Side-chain swaps in a minibinder against a DUF4920 protein

The target is a DUF4920 domain-containing protein from Bacteriovoracales, and the sequence used may be one domain of it.

Target sequence: MKNEVTKKPFYGKEIKKTKAIALDKIIKNHSAYNNKDVVMEANVEKVCAKKGCWMTLQGSDKTFRVKFHDYSYFVPMSLIGKKVWVEGKVIRKTLSIKDTKHYLEDAGASKKEIAAVTKPSFEYRIVAKGVKVVN

The starting design was a helical minibinder of 81 residues: QESPHERIRRLYRADPAKFDRFQDRMFAIYEARGGDPSEAFELFDDPDFDWDRFLDEIERMTPAEAAERIRERLRRRRAAQ

The two are predicted to dock like this:
């Protein structure tokens, strides 16, 4: 009984790779990883409560969005807080100063918050072929 | 009968750029306002919802207008339950 291998849940394509890159390393070196296929390791921050059609990964400073390739698979809320490996293509999207300010104005942010936006920001995404739970 | 997951996949495959723009708009709106973008995906539960017309409308709106339209529809749907 104790020697029986318990398979970890996986979603989408089974990840066959044996190494993963920590999420924060990818964020720190974002130019080098843009448009690259990786296996990344991170803790799941959020999962789409209604359909499981997206999730986010917890970075030190940034939210990292996971989009599921072709929406060919979905994930359960039970992944929240778990450590996972995600295999896919990393994409960095740039948000302009103008767009960021417009969203803040529409959201009712203070003039101080809006004025604090002085540089473009980045959103990080992976178009994931597969996700597996690791412990 | 088409499940909400099958509907999402069909809509994405029919126009991936449009679907991705919708998702990006929901993240931008709800993250800026402190909400949860998963709420907007509740609309995929309604099989009679005119999704194609709604996507076309959302595409032509500002983030603020789109958020207001989505919240109004969700309030009406929840009140009818």
């Amino acid at each position: 009984m104790k020697n029986e291998v318990t398979k970890k849940p996986f979603y989408g394509k089974e990840i066959k790779k044996t190494k993963a890159i920590a999420l924060d390393k990818i964020i720190k070196n974002h130019s080098a990883y843009n448009n690259k296929d990786v296996v990344m390791e991170a803790n799941v921050e959020k999962v789409c409560a209604k359909k499981g059609c997206w999730m986010t990964l917890q970075g030190s400073d940034k939210t990292f969005r996971v989009k599921f390739h072709d929406y060919s698979y979905f994930v359960p809320m039970s992944l929240i807080g778990k450590k996972v490996w995600v295999e896919g293509k990393v994409i960095r999207k740039t948000l302009s100063i103008k767009d960021t300010k417009h969203y803040l104005e529409d959201a009712g942010a203070s003039k101080k918050e809006i004025a604090a936006v002085t540089k473009p920001s980045f959103e990080y995404r992976i178009v994931a072929k597969g996700v597996k739970v690791v412990n | 009968q088409e499940s909400p997951h099958e509907r999402i996949r069909r809509l994405y495959r029919a126009d991936p750029a449009k679907f991705d723009r919708f998702q990006d708009r929901m993240f931008a709106i709800y993250e800026a306002r402190g909400g949860d973008p998963s709420e907007a995906f509740e609309l995929f539960d309604d099989p009679d919802f005119d999704w194609d017309r709604f996507l076309d409308e959302i595409e032509r709106m500002t983030p603020a207008e789109a958020a207001e339209r989505i919240r109004e529809r969700l309030r009406r749907r929840r009140a009818a339950q």

The target's site spanned loops bearing C48, K51, C53, W54, D70 and Y71, strands bearing the basic R65, K67, K93 and R125, and a helical stretch from Y103 to E113. The binder's first and third helices lay against the loops, while its second crossed the strands toward the helical stretch. All structures and binding effects described here were computed, and none was measured. Each design was built on the current lead, initially the starting design, and compared with it.

1. R13I+F27Y+S38M scored far below the starting design. The binder's R13 had formed a salt bridge with target D70, F27 had rested on target W54, T56 and R65, and S38 on target C48 and A49. Isoleucine cannot form that bridge, and the other swaps added bulk, but the variant could not be placed reliably and the cause remained open.

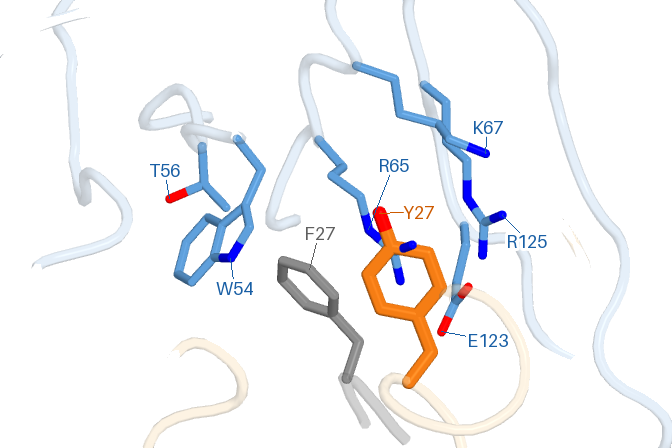
F27Y laid onto the earlier pose near target W54, T56 and R65, with the old side chain gray, the new one orange and target residues blue. These views use one predicted model apiece and draw its polar contacts as dashes; the text goes by what most predictions agree on, which may be fewer bonds.

2. R9Y+P63A+A64V was predicted to be strongly deleterious. Binder R9 had donated a hydrogen bond to the backbone of target Y71, while P63 had leaned on target Y103 and A64 had grazed target D106. Again no dependable binding mode emerged, so the loss could not be traced to one swap.

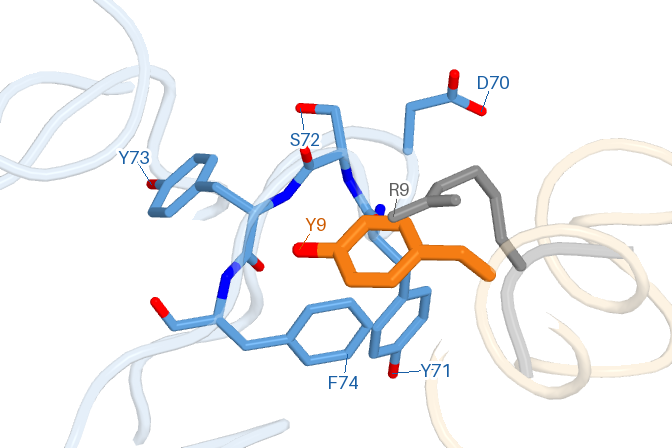
R9Y laid onto the earlier pose, beside target D70, Y71 and F74.

3. I29S+A32R+P63A scored above the starting design and became the current lead. Where the binder's A32 had hardly reached the target, arginine lay along target A107 and A109 and paired with E113. Binder A63 gave up the proline's contact with target Y103 and hydrogen-bonded to target D106, plausibly because alanine has the backbone NH that proline lacks. Target D106 also gained a backbone hydrogen bond from binder A64 and a salt bridge from binder R25. The new S29 only brushed target A107. The added polar contacts probably explained the gain, although no swap was isolated.

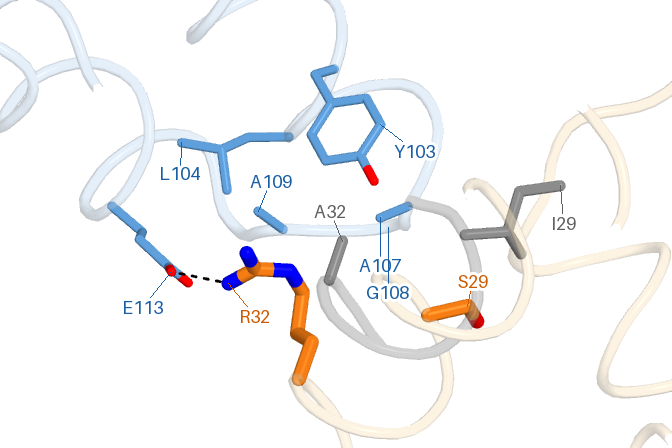
A32R and I29S beside target Y103, A107, A109 and E113.

4. P4A was predicted to be neutral, and the current lead was kept. Proline and alanine both sat against target K51, suggesting that this contact had no particular need for the ring.

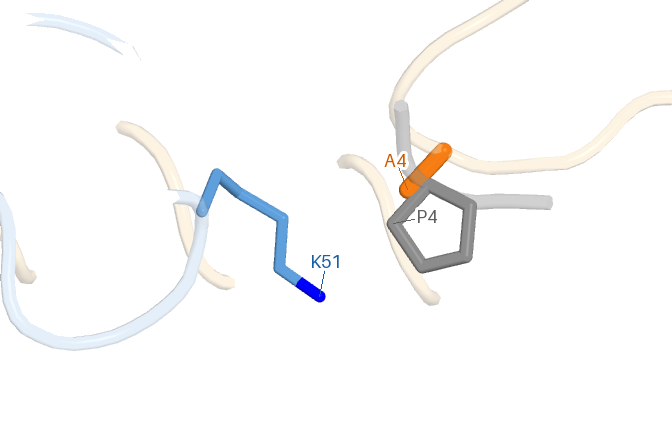
P4A next to target K51.

5. F41H was computed to be unfavorable. The binder's phenylalanine had covered target C48, C53 and W54, a largely nonpolar patch. Histidine kept the cysteines and reached target K50 but lost W54, and the distant hydrogen bond between binder A64 and target D106 also disappeared. The smaller, more polar ring was probably a poorer match for this surface.

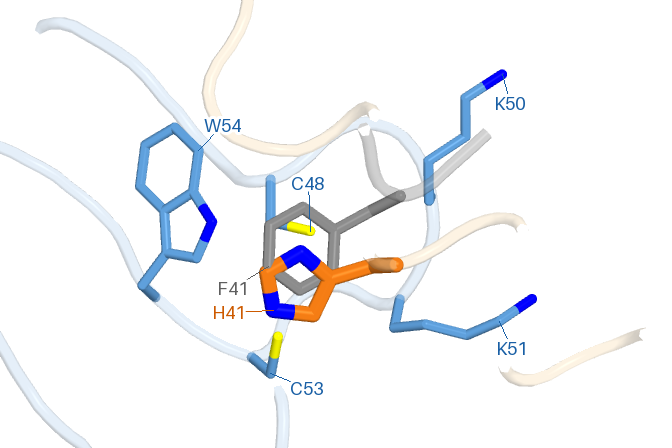
F41H among target C48, K50, C53 and W54.

6. H5R+Q23M+S38D scored below the current lead. Binder R5 kept the histidine's hydrogen bond to the target K51 backbone and its contact with F74, but no longer packed against K51. M23 traded a hydrogen bond to target Y71 for contact with W54. D38 added hydrogen bonds to the backbone of target A49 and K50, and binder F41 also reached K50. The new contacts did not yield a better prediction, and the responsible swap was unclear.

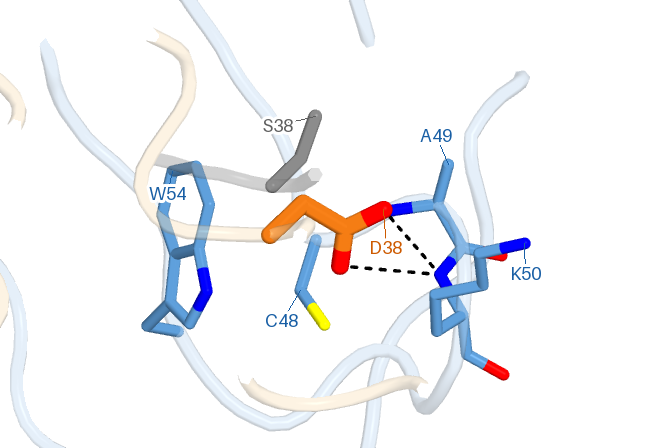
S38D beside target C48, A49 and K50.

7. R13E was predicted to be deleterious. The binder's arginine had formed a salt bridge with target D70, whereas glutamate found no lasting partner. With only this swap made, the likely cause was the loss of a positive charge facing an acidic loop residue, perhaps compounded by repulsion.

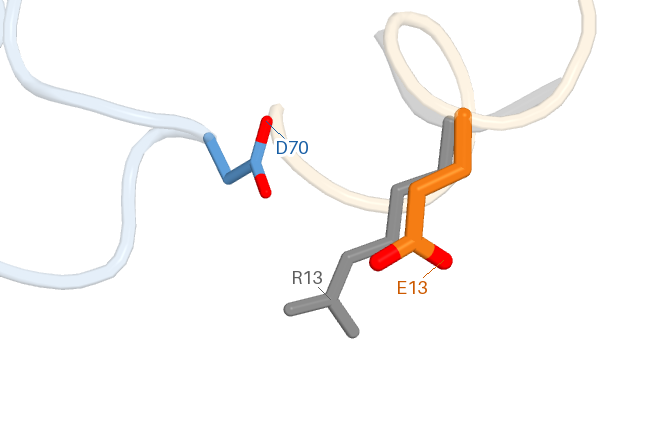
R13E opposite target D70.

8. I8M+R9F+F41M scored far below the current lead. Binder I8 had nestled against target C53, Y71 and F74, and F41 against target C48, C53 and W54. Flexible methionines may have filled these spaces less well, and phenylalanine could not supply the side-chain hydrogen bond from binder R9 to target Y71. The variant's placement was too uncertain to test either idea.

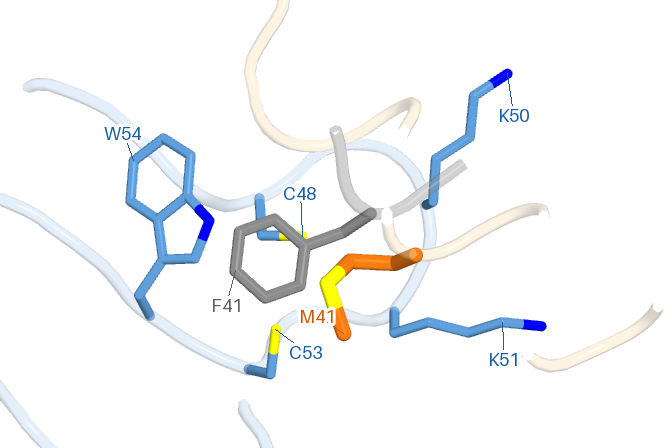
F41M with target C48, C53 and W54.

9. R32E+S38Y+D45Y was computed to be highly unfavorable. Binder E32 still lay on target A107 and A109, but now presented a like charge to E113. Y45 rested on target K50 and K51 without the aspartate's salt bridge to K51, and Y38 moved from target C48 and A49 to W54. Binder P4 and H5 also lost hold of target K51, with H5 bonding to the Y71 backbone instead. The lost charge pairing probably contributed, as may the shift of the first helix's contacts.

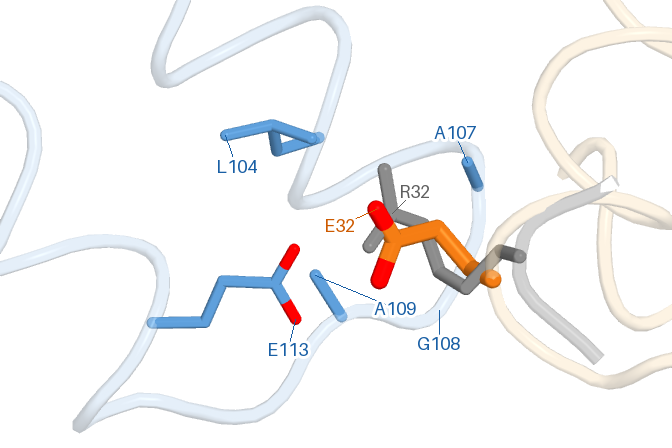
R32E near target A107, A109 and E113.

10. R9S+R13K+F27Y fell far below the current lead in score. The short S9 lost the hydrogen bond to target Y71, and K13, though still positive, did not sustain the bridge to target D70. Y27 kept target W54 and R65 and added T56. Elsewhere, binder D24 gained a bridge to target K67, and S38 touched target K50. The weakened grip on the target's D70–Y71 loop seemed the likeliest cause, although a cost from tyrosine could not be excluded.

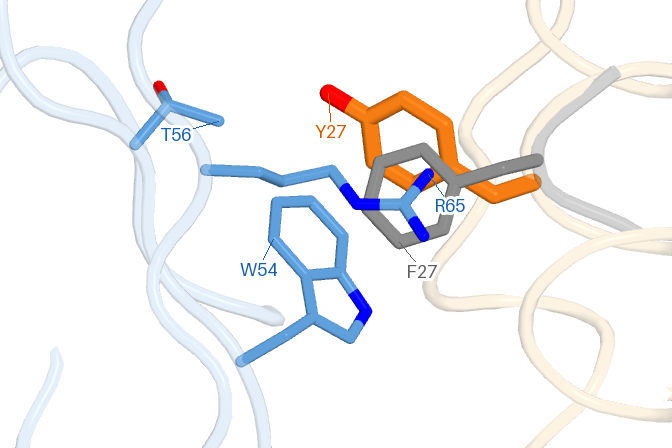
F27Y against target W54, T56 and R65.

11. D24V was predicted to be strongly deleterious. The binder's aspartate had formed salt bridges with target R65 and R125, and its backbone had hydrogen-bonded to target Y103. Valine retained only a glancing contact with Y103. A short, uncharged side chain presumably left this basic cluster without its counter-charge.

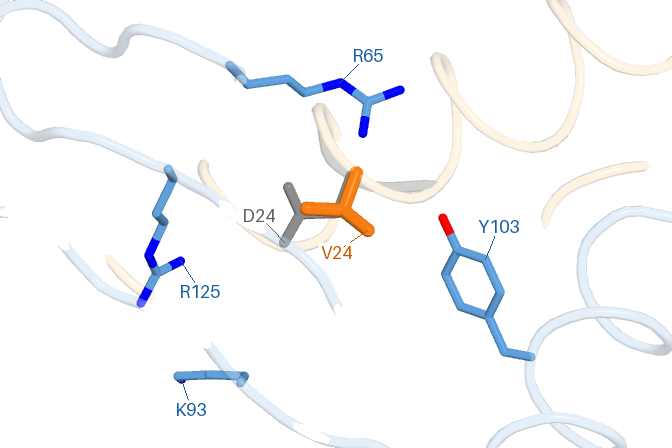
D24V facing target R65, K93, Y103 and R125.

12. H5G scored below the current lead. The binder's histidine had hydrogen-bonded to the target K51 backbone and lain against K51 and F74, whereas glycine scarcely reached F74. Binder R9 gained packing on target Y71, apparently too little to compensate. Glycine's low helix propensity may have added to the cost.

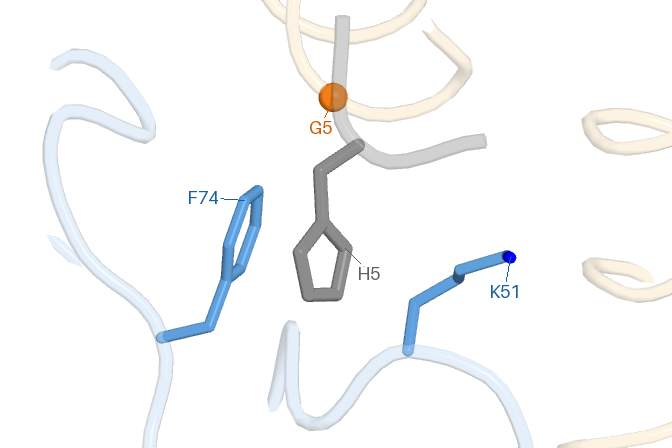
H5G between target K51 and F74.

13. H5Y+E42Q+D45Y was computed to be very unfavorable. Binder Y5 preserved the packing on target K51 and F74 but lost the backbone hydrogen bond. Y45 lay on target K50 and K51 and replaced the salt bridge to K51 with a hydrogen bond. Position 42 was marginal with either side chain, and binder D24 gained a bridge to target K67. The altered polar contacts around target K51 were the more plausible source of the loss.

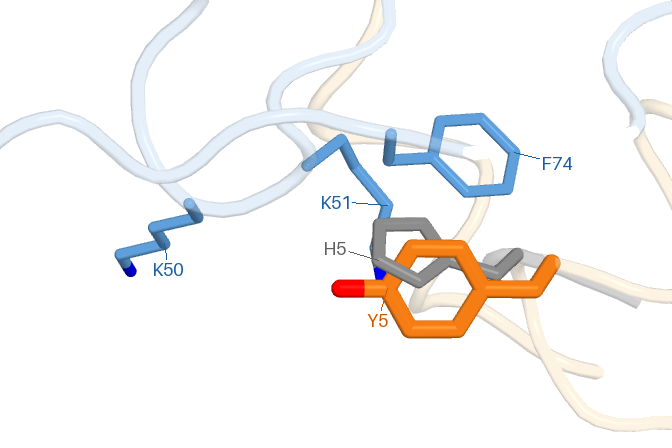
H5Y near target K50, K51 and F74.

14. Q23V was predicted to be beneficial and was carried into the new current lead. The binder's glutamine had hydrogen-bonded to target Y71, while valine only skimmed R65 and Y71, so the contacts did not explain the gain. A compact nonpolar residue may simply have fitted better here. The longer methionine had appeared in a lower-scoring design, but only alongside other swaps.

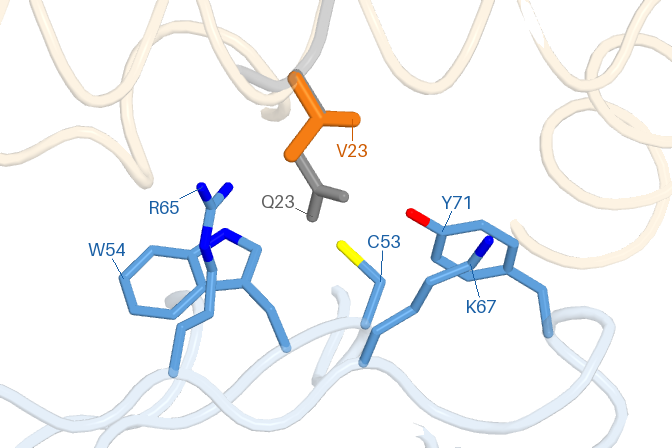
Q23V near target W54, R65, K67 and Y71.

15. R25N scored far below the current lead. Binder R25 had formed a salt bridge with target D106, which the shorter, neutral asparagine cannot reproduce. This swap alone left the complex without a reliable predicted arrangement, suggesting that the arginine helped anchor the binder to the target's helical stretch.

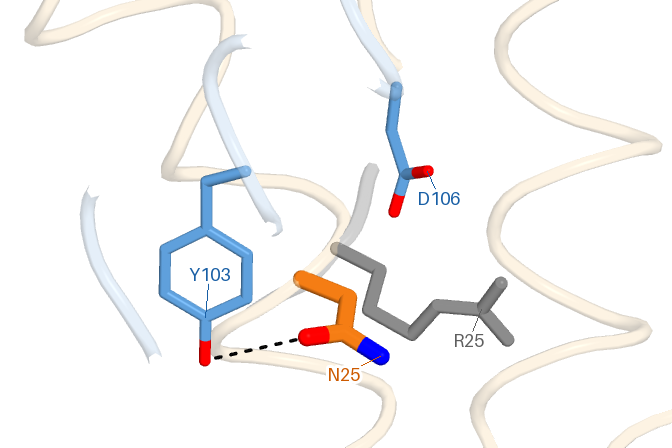
R25N beside target Y103 and D106.

16. F19Q+F27L+S29D was predicted to be highly deleterious. The swaps removed the binder's aromatic rings from target Y71 (F19) and from target W54 and R65 (F27), and put an acid where S29 had grazed target A107. Poorer packing was a reasonable suspect, but the new contacts could not be modelled with confidence.

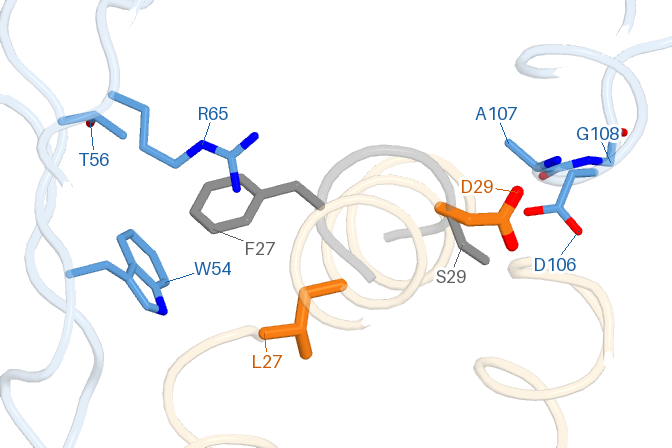
F27L and S29D laid onto the earlier pose, near target W54, R65, D106 and A107.

17. P4A+G35E+E42Q scored above the current lead and replaced it. Binder A4 touched target K51 as proline had, loop position 35 had no persistent target contact before or after, and position 42 merely shifted a faint contact from target K50 to K51. The interface offered no clear explanation. P4A had been neutral alone in an earlier lead, which hinted at a role for the other swaps or for the combination.

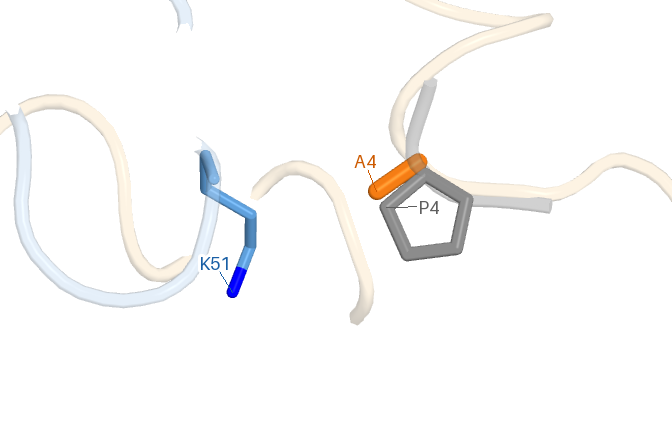
P4A alongside target K51.

18. D24W was computed to be unfavorable. The binder's aspartate had bridged target R65, K93 and R125. Tryptophan instead lay against the arginines, and binder E31 picked up a salt bridge with R65. These contacts may have made the loss milder than with valine, though the two were tested in different leads, and neither matched aspartate.

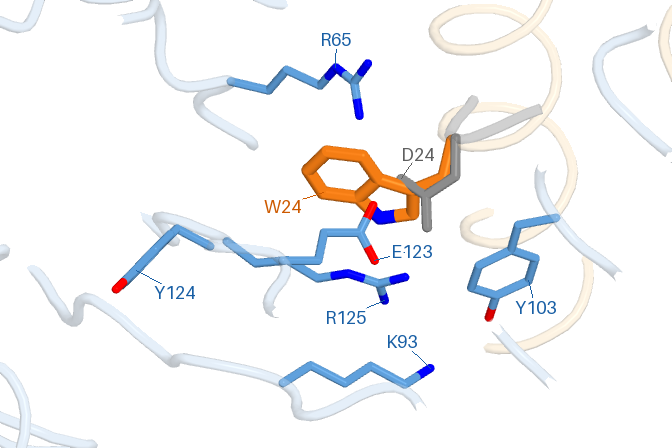
D24W among target R65, K93 and R125.

The best design overall was design 17, which carried P4A+Q23V+I29S+A32R+G35E+E42Q+P63A. It scored far above the starting design, and its interface was predicted with confidence.

Final sequence: QESAHERIRRLYRADPAKFDRFVDRMFASYERRGEDPSEAFQLFDDPDFDWDRFLDEIERMTAAEAAERIRERLRRRRAAQ

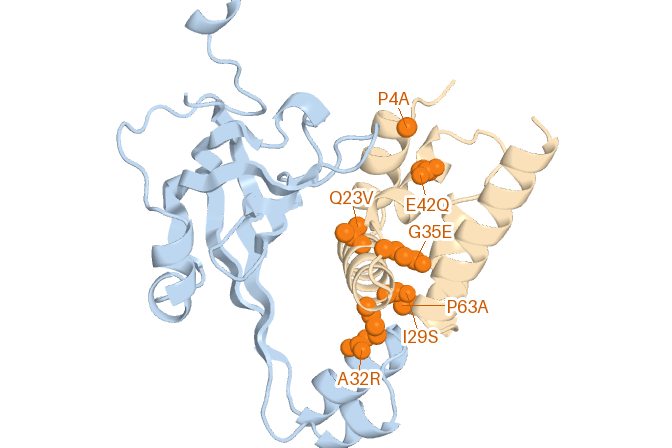
The whole final complex, with the target pale blue, the binder pale orange and side chains that differ from the start as orange spheres.

Against this target, the predictions favored matched charges around a nonpolar center. Single swaps supported an aspartate at binder position 24 for target R65, K93 and R125, and arginines at 13 and 25 for target D70 and D106. They also supported binder F41 over target C48, C53 and W54, histidine at 5 for the target K51 backbone, and valine over glutamine at 23.

Combined swaps gave less direct support for binder R32 facing target E113, D45 facing target K51, and alanine at 63, whose backbone could bond to target D106. The same held for keeping binder I8, R9 and F19 around target Y71, F27 on target W54, and a small serine at 38. Binder position 4 accepted either proline or alanine. The predictions argued against neutralizing or reversing the paired charges, stripping the side chain from position 5, making position 41 polar, and assuming that an extra hydrogen bond or a larger side chain would improve binding.